The starting design was an 88-residue helical minibinder, modelled against a DUF2249 domain-containing protein from Hyphomicrobiales.

Target sequence: MTEAVTTERVLDVREIPPYQRHEIIPRLFDRLEPGQSMQIVVDHDPRPLRQFFASVHGEDCEWSYLEQGPDVWRVRLRRAA

Starting design: GPVLGGESILELARRIMRLIYEIDDPKELVRRIEELLAGMSLEEIIEEMKELMRENEDDPELVEDIHFAAMFVRMILKRKLARRRASQ

The binder lay across two largely helical stretches of the target, one around Pro18, Tyr19 and His22, the other from Arg47 to Ser55. The binder's first helix, the following loop and the start of its second helix met the target's Arg47, Pro48, Gln51 and Ala54. Its fourth helix spanned both stretches: Glu64 and His67 lay near the target's His22, while Phe68, Met71 and Phe72 covered a surface formed by the target's His22, Pro48, Leu49, Gln51 and Phe52.

All structures and outcomes here came from computer predictions, not from laboratory measurements. Each candidate carried one binder mutation and was compared with the template, the best design up to that point.

The first candidate, Ile66→Leu, was predicted to bind about as tightly as the starting design. Neither isomer made steady contact with the target from this fourth-helix position. Nearby, the binder's Glu64 lost its hydrogen bond to the target's His22, and the binder's His67 came away from the target's Tyr19, at no evident cost. Isoleucine stayed.

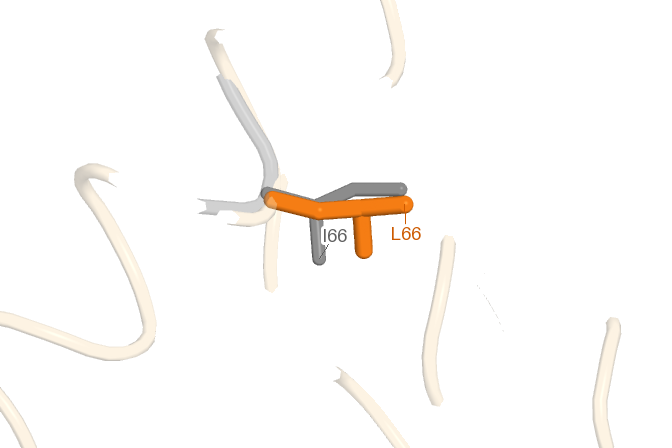
Ile66→Leu, with the old side chain in gray and the new in orange; target residues, blue in these views, are too distant to appear here. Here and below, any dashes link polar atoms that lie close in one sampled model; the text follows the consensus of the predictions, so the two can differ.

With Phe72→Tyr, also in the fourth helix, predicted binding became weaker. Phenylalanine had rested against the target's Gln51 and Phe52. Tyrosine still touched Phe52 and added hydrogen bonds to the target's Ser55 and to the backbone of Gln51 and Phe52. However, the binder's Met17 and Ile20 lost their packing against the target's Pro48, and Ile20 its packing against Gln51. Accommodating the hydroxyl may have shifted the binder, trading nonpolar contact for hydrogen bonds that did not repay the loss. Phe72 was retained.

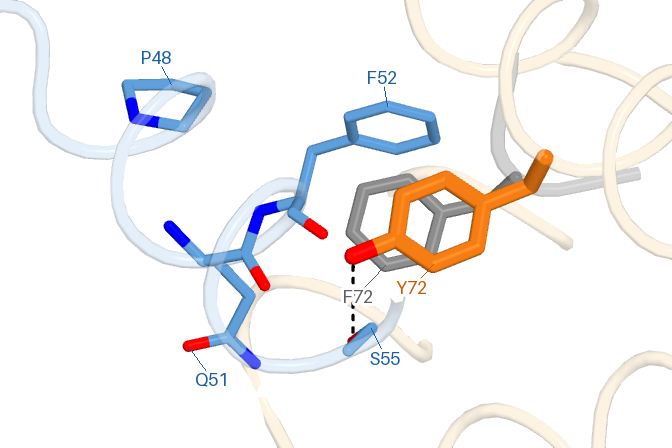
Phe72→Tyr beside the target's Pro48, Gln51, Phe52 and Ser55.

Ile23→Phe, in the loop after the first helix, left predicted binding essentially unchanged. This binder residue reached the target's Gln51 through a backbone hydrogen bond, which phenylalanine made as well. The distant hydrogen bond from the binder's Glu64 to the target's His22 dropped out without apparent effect. The template was kept.

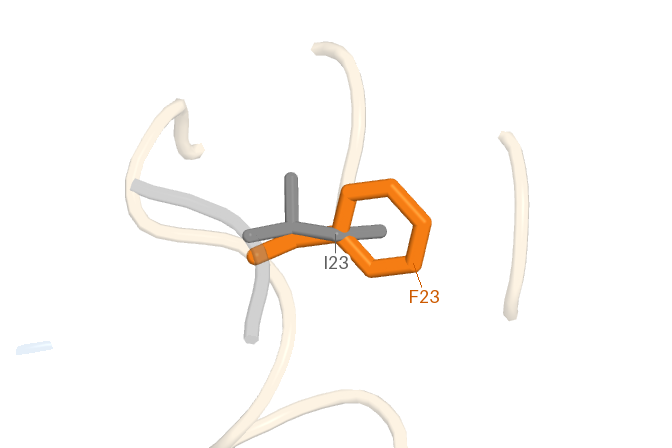
Ile23→Phe, with no target residue close enough to show.

A larger ring at the same position, Ile23→Trp, was also predicted to bind much like the template. The backbone bond to the target's Gln51 persisted, and the indole found no partner. Extra hydrophobic surface generally helps an interface only if it has something to lie against, and the mutation was not adopted.

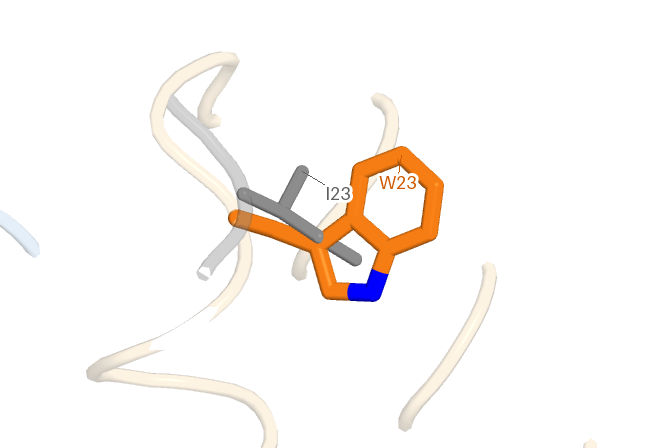
Ile23→Trp, with no target residue within drawing range.

The candidate carrying Phe68→Met was predicted to bind more tightly. Methionine touched the same target residues from the fourth helix as phenylalanine had, namely His22, Pro48 and Leu49, and the binder's Val63 gained contact with the target's Tyr19. A flexible chain may have let the helix settle differently, although such similar contacts offered little explanation. This candidate became the template.

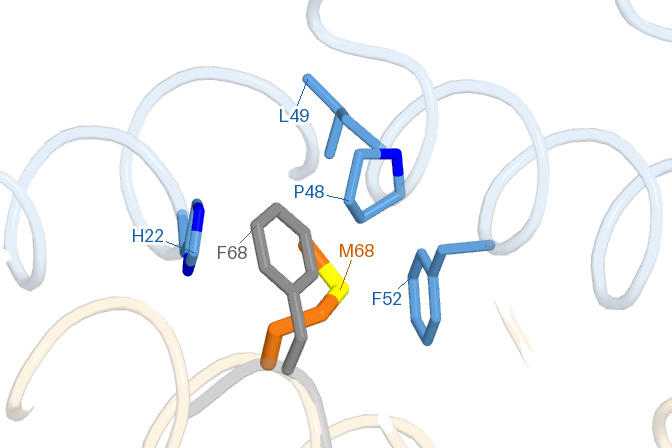
Phe68→Met among the target's His22, Pro48, Leu49 and Phe52.

After Phe72→Ser, the binder was predicted to bind far more weakly. The ring that had covered the target's Gln51 and Phe52 was gone, and the binder could no longer be placed on the target with confidence, so no new contacts could be described. Taken with the tyrosine result, this suggested that the site needed a large nonpolar side chain without a polar tip. Phenylalanine again stayed.

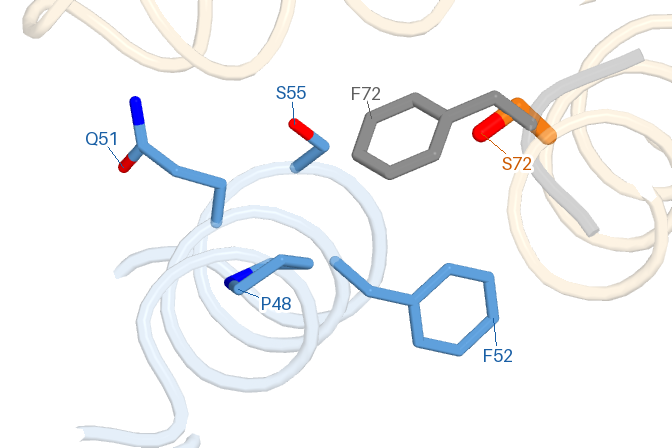
Phe72→Ser, shown with the target's Pro48, Gln51, Phe52 and Ser55.

His67→Ser gave tighter predicted binding. In the template, this fourth-helix histidine lay against the target's Tyr19 and His22 and hydrogen-bonded to His22. Serine kept a bond to His22, touched the target's Pro18 and formed hydrogen bonds to the backbone of Pro18 and Tyr19. The surroundings rearranged too: the binder's Lys50 and Met53 now met Tyr19, its Val63 moved from Tyr19 to Pro18, and its Glu64 stopped packing against His22. A short side chain with a hydroxyl probably allowed a close approach while satisfying the target's main chain. The new template carried Ser67 and Met68.

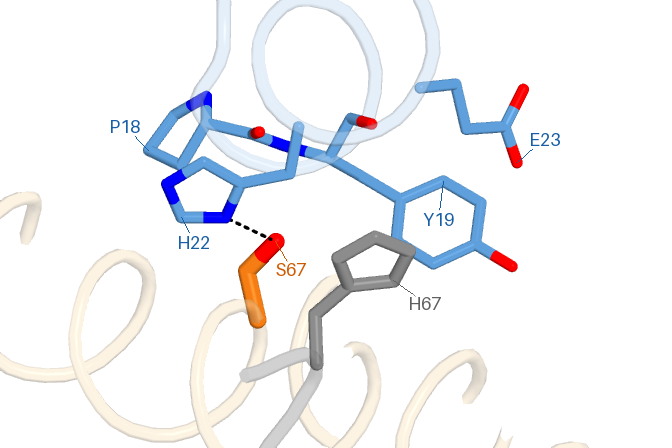
His67→Ser next to the target's Pro18, Tyr19, His22 and Glu23.

Tyr21→Glu, in the first helix, made no appreciable difference to predicted binding. Tyrosine had lain on the target's Pro48, with its backbone hydrogen-bonded to the target's Arg47. Glutamate only grazed Arg47 and formed no salt bridge, despite the opposite charges. The tyrosine's contacts therefore seemed dispensable, but the template was left as it was.

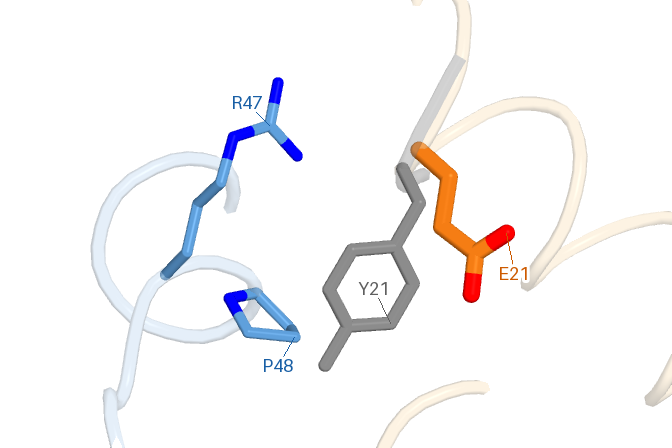
Tyr21→Glu near the target's Arg47 and Pro48.

The Arg74→Trp candidate was predicted to bind more weakly. From the fourth helix, arginine had both packed against and hydrogen-bonded to the target's Tyr19, whereas tryptophan made no lasting contact. The binder's Ser67 also lost its hold on the target's Pro18 and the Tyr19 backbone, and a new contact between the binder's Met75 and the target's Ser55 did not compensate. Arginine's long reach and polar end may have helped seat this whole patch, and it was retained.

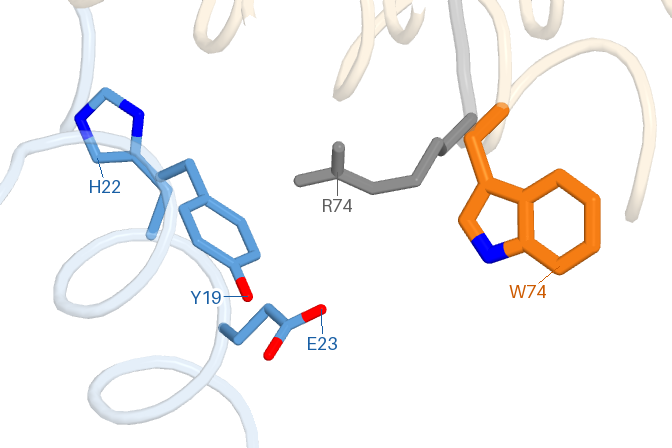
Arg74→Trp with the target's Tyr19, His22 and Glu23.

Met68→Ser was predicted to bind more tightly than the template. Of methionine's partners on the target, His22, Pro48 and Leu49, serine kept only Pro48. The binder's Met71 also lost a contact with the target's Pro26. These losses did not explain the improvement, though they suggested that filling this space was not essential. Ser68 joined Ser67 in the template.

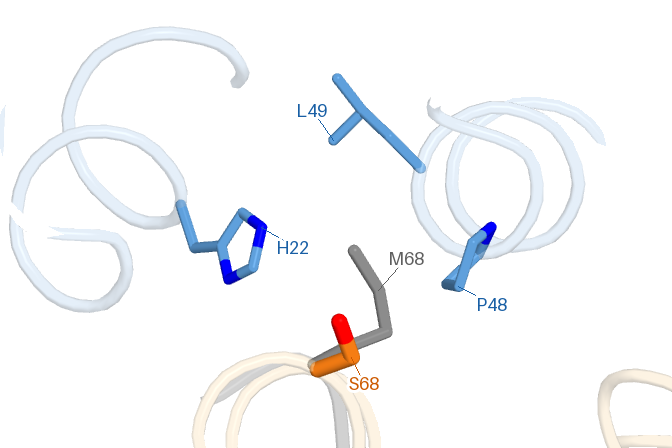
Met68→Ser facing the target's His22, Pro48 and Leu49.

Putting a ring back with Ser68→Tyr left predicted binding about level. Tyrosine packed against the target's His22, His44, Pro48 and Leu49, and the binder's Met71 regained the target's Pro26. Tyrosine also hydrogen-bonded to His44, while the binder's Glu64 lost its own bond to that residue, so one partner may simply have replaced another. With a small and a large side chain performing alike, size alone could not account for the results at this position. Serine remained.

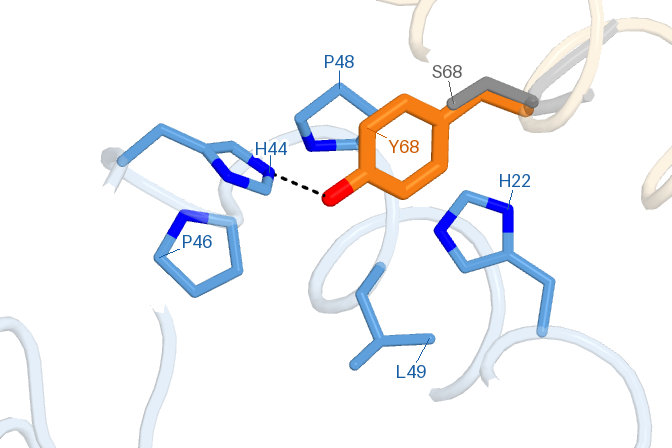
Ser68→Tyr among the target's His22, His44, Pro46, Pro48 and Leu49.

Predicted binding was much weaker with Ser67→Leu. Leucine touched the target's Pro18, Tyr19 and His22 but could make none of serine's side-chain hydrogen bonds. The binder's Lys50 left the target's Tyr19 and its Val63 left Pro18, while farther away the backbone bond of its Ile20 switched from the target's Gln51 to Arg47. Nonpolar bulk against polar backbone groups had probably displaced the binder, and the mutation was discarded.

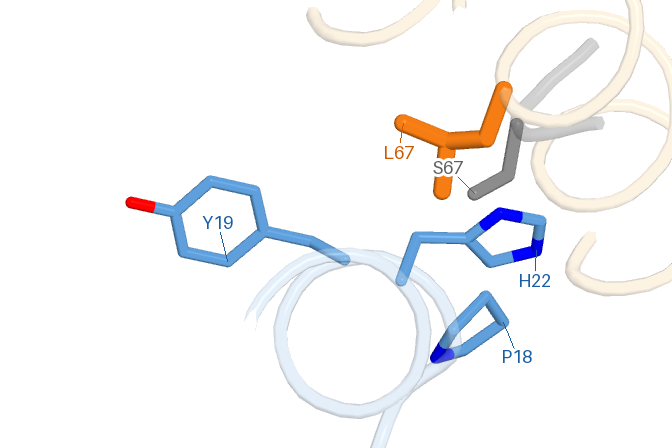
Ser67→Leu against the target's Pro18, Tyr19 and His22.

Ile23→Val was predicted to bind neither more tightly nor more weakly. The loop's backbone bond to the target's Gln51 survived once again, as expected of a main-chain interaction. The neighbouring binder residue, Asp24, lost its salt bridge to the target's Arg47 with no evident penalty. The template kept isoleucine.

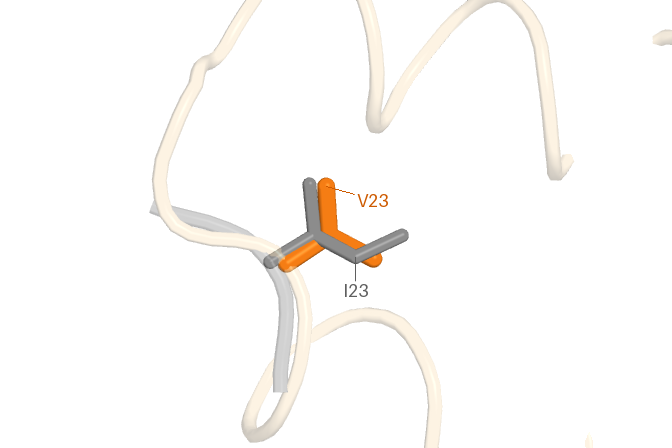
Ile23→Val, with no target residue near enough to draw.

Introducing a charge into the fourth helix with Met71→Asp weakened predicted binding. Methionine had fitted against the target's His22, Leu49 and Phe52. Aspartate still touched His22 and Phe52 and gained a hydrogen bond to His22, but did not reach Leu49. The binder's Lys50 and Met53 also left the target's Tyr19, and its Glu64 lost a salt bridge to the target's Arg21. Stripping water from a carboxylate is costly, which probably made it a poor match for this largely nonpolar surface. Met71 stayed.

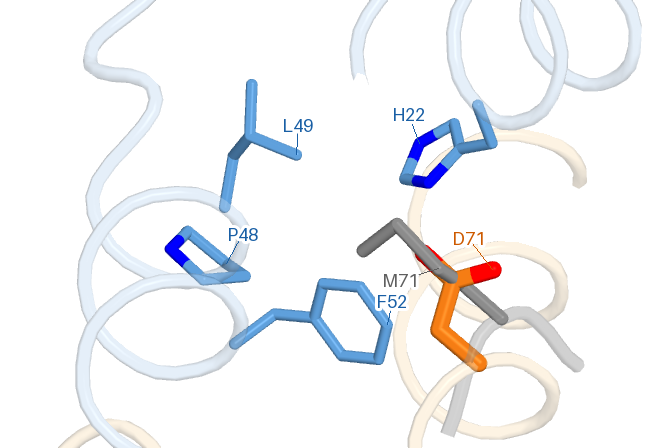
Met71→Asp beside the target's His22, Pro48, Leu49 and Phe52.

The candidate with Ser67→Gly was predicted to bind far more weakly. Glycine made only glancing contact with the target's His22, and serine's hydrogen bonds vanished. The binder's Lys50 lost its packing on the target's Tyr19, its Arg74 lost the hydrogen bond to Tyr19, and its Glu64 came off the target's Pro18. Smallness alone was therefore not enough, and the hydroxyl appeared to matter, although glycine's tendency to destabilize helices may also have contributed. Serine was kept.

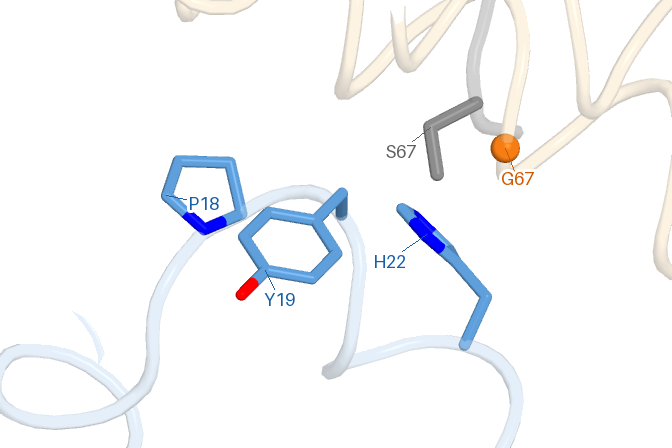
Ser67→Gly near the target's Pro18, Tyr19 and His22.

Asp24→Tyr, in the loop, had little effect on predicted binding. Aspartate's salt bridge to the target's Arg47 gave way to a faint contact with the target's Gln51, and the binder's Tyr21 lost its backbone bond to Arg47. Salt bridges at the rim of an interface compete with water and often contribute little, which may have been the case here. The template did not change.

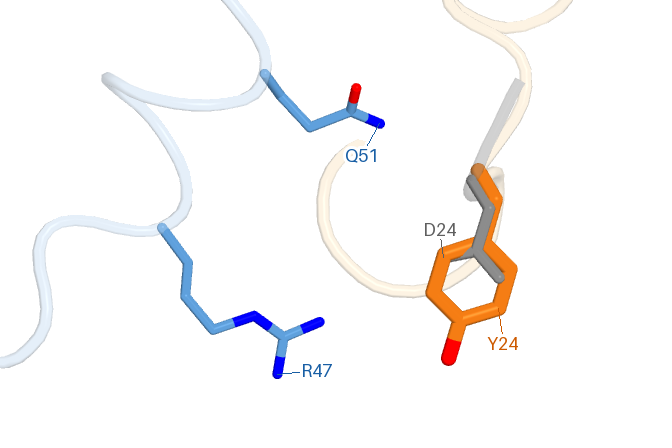
Asp24→Tyr with the target's Arg47 and Gln51.

With Met53→Ile, in the third helix, the binder was predicted to bind more weakly. Methionine had lain against the target's Tyr19, which the shorter, branched isoleucine scarcely reached. The binder's Ser67 also lost its hydrogen bonds to the target's His22 and the Pro18 backbone. As with Arg74, loosening a contact with Tyr19 seemed to unsettle the serine. Methionine was retained.

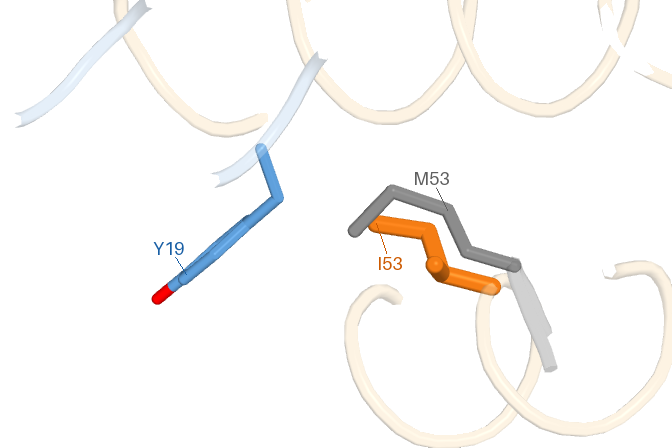
Met53→Ile next to the target's Tyr19.

The best design overall differed from the start by His67→Ser and Phe68→Ser, the latter reached by way of methionine. It was predicted to bind far more tightly than the starting design, with a confidently modelled interface.

Final design: GPVLGGESILELARRIMRLIYEIDDPKELVRRIEELLAGMSLEEIIEEMKELMRENEDDPELVEDISSAAMFVRMILKRKLARRRASQ

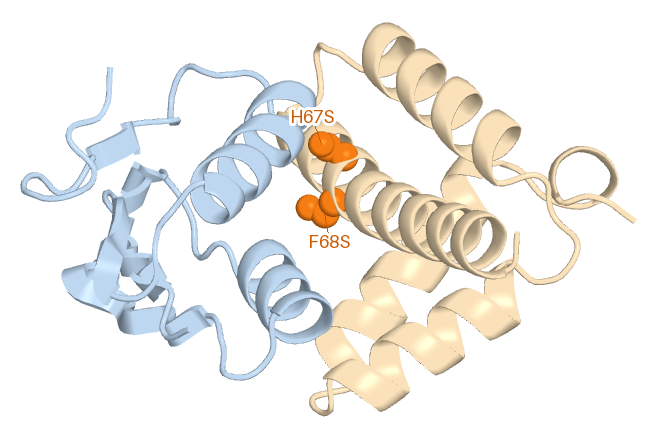
The final complex, with the target in pale blue, the binder in pale orange and the side chains that differ from the start as orange spheres.

For this target, the predictions favored an interface carried mainly by the binder's fourth helix. At one end, they called for a small hydrogen-bonding side chain at binder position 67, where serine engaged the target's His22 and the backbone of Pro18 and Tyr19. Long side chains at binder positions 53 and 74, methionine and arginine, supported it by reaching the target's Tyr19. Farther along, they favored nonpolar packing, with the binder's Met71 against the target's His22, Leu49 and Phe52, and its Phe72 against Gln51 and Phe52. Binder position 68 did best with serine or, about equally, tyrosine, while positions 21, 23, 24 and 66 tolerated the substitutions tried.

The predictions argued against leucine or glycine at binder position 67, a carboxylate at 71, a small or hydroxyl-tipped side chain at 72, and replacements at 53 or 74 that lost hold of the target's Tyr19. They also cautioned against adding contacts for their own sake, since new hydrogen bonds came with weaker predicted binding when existing packing was disturbed.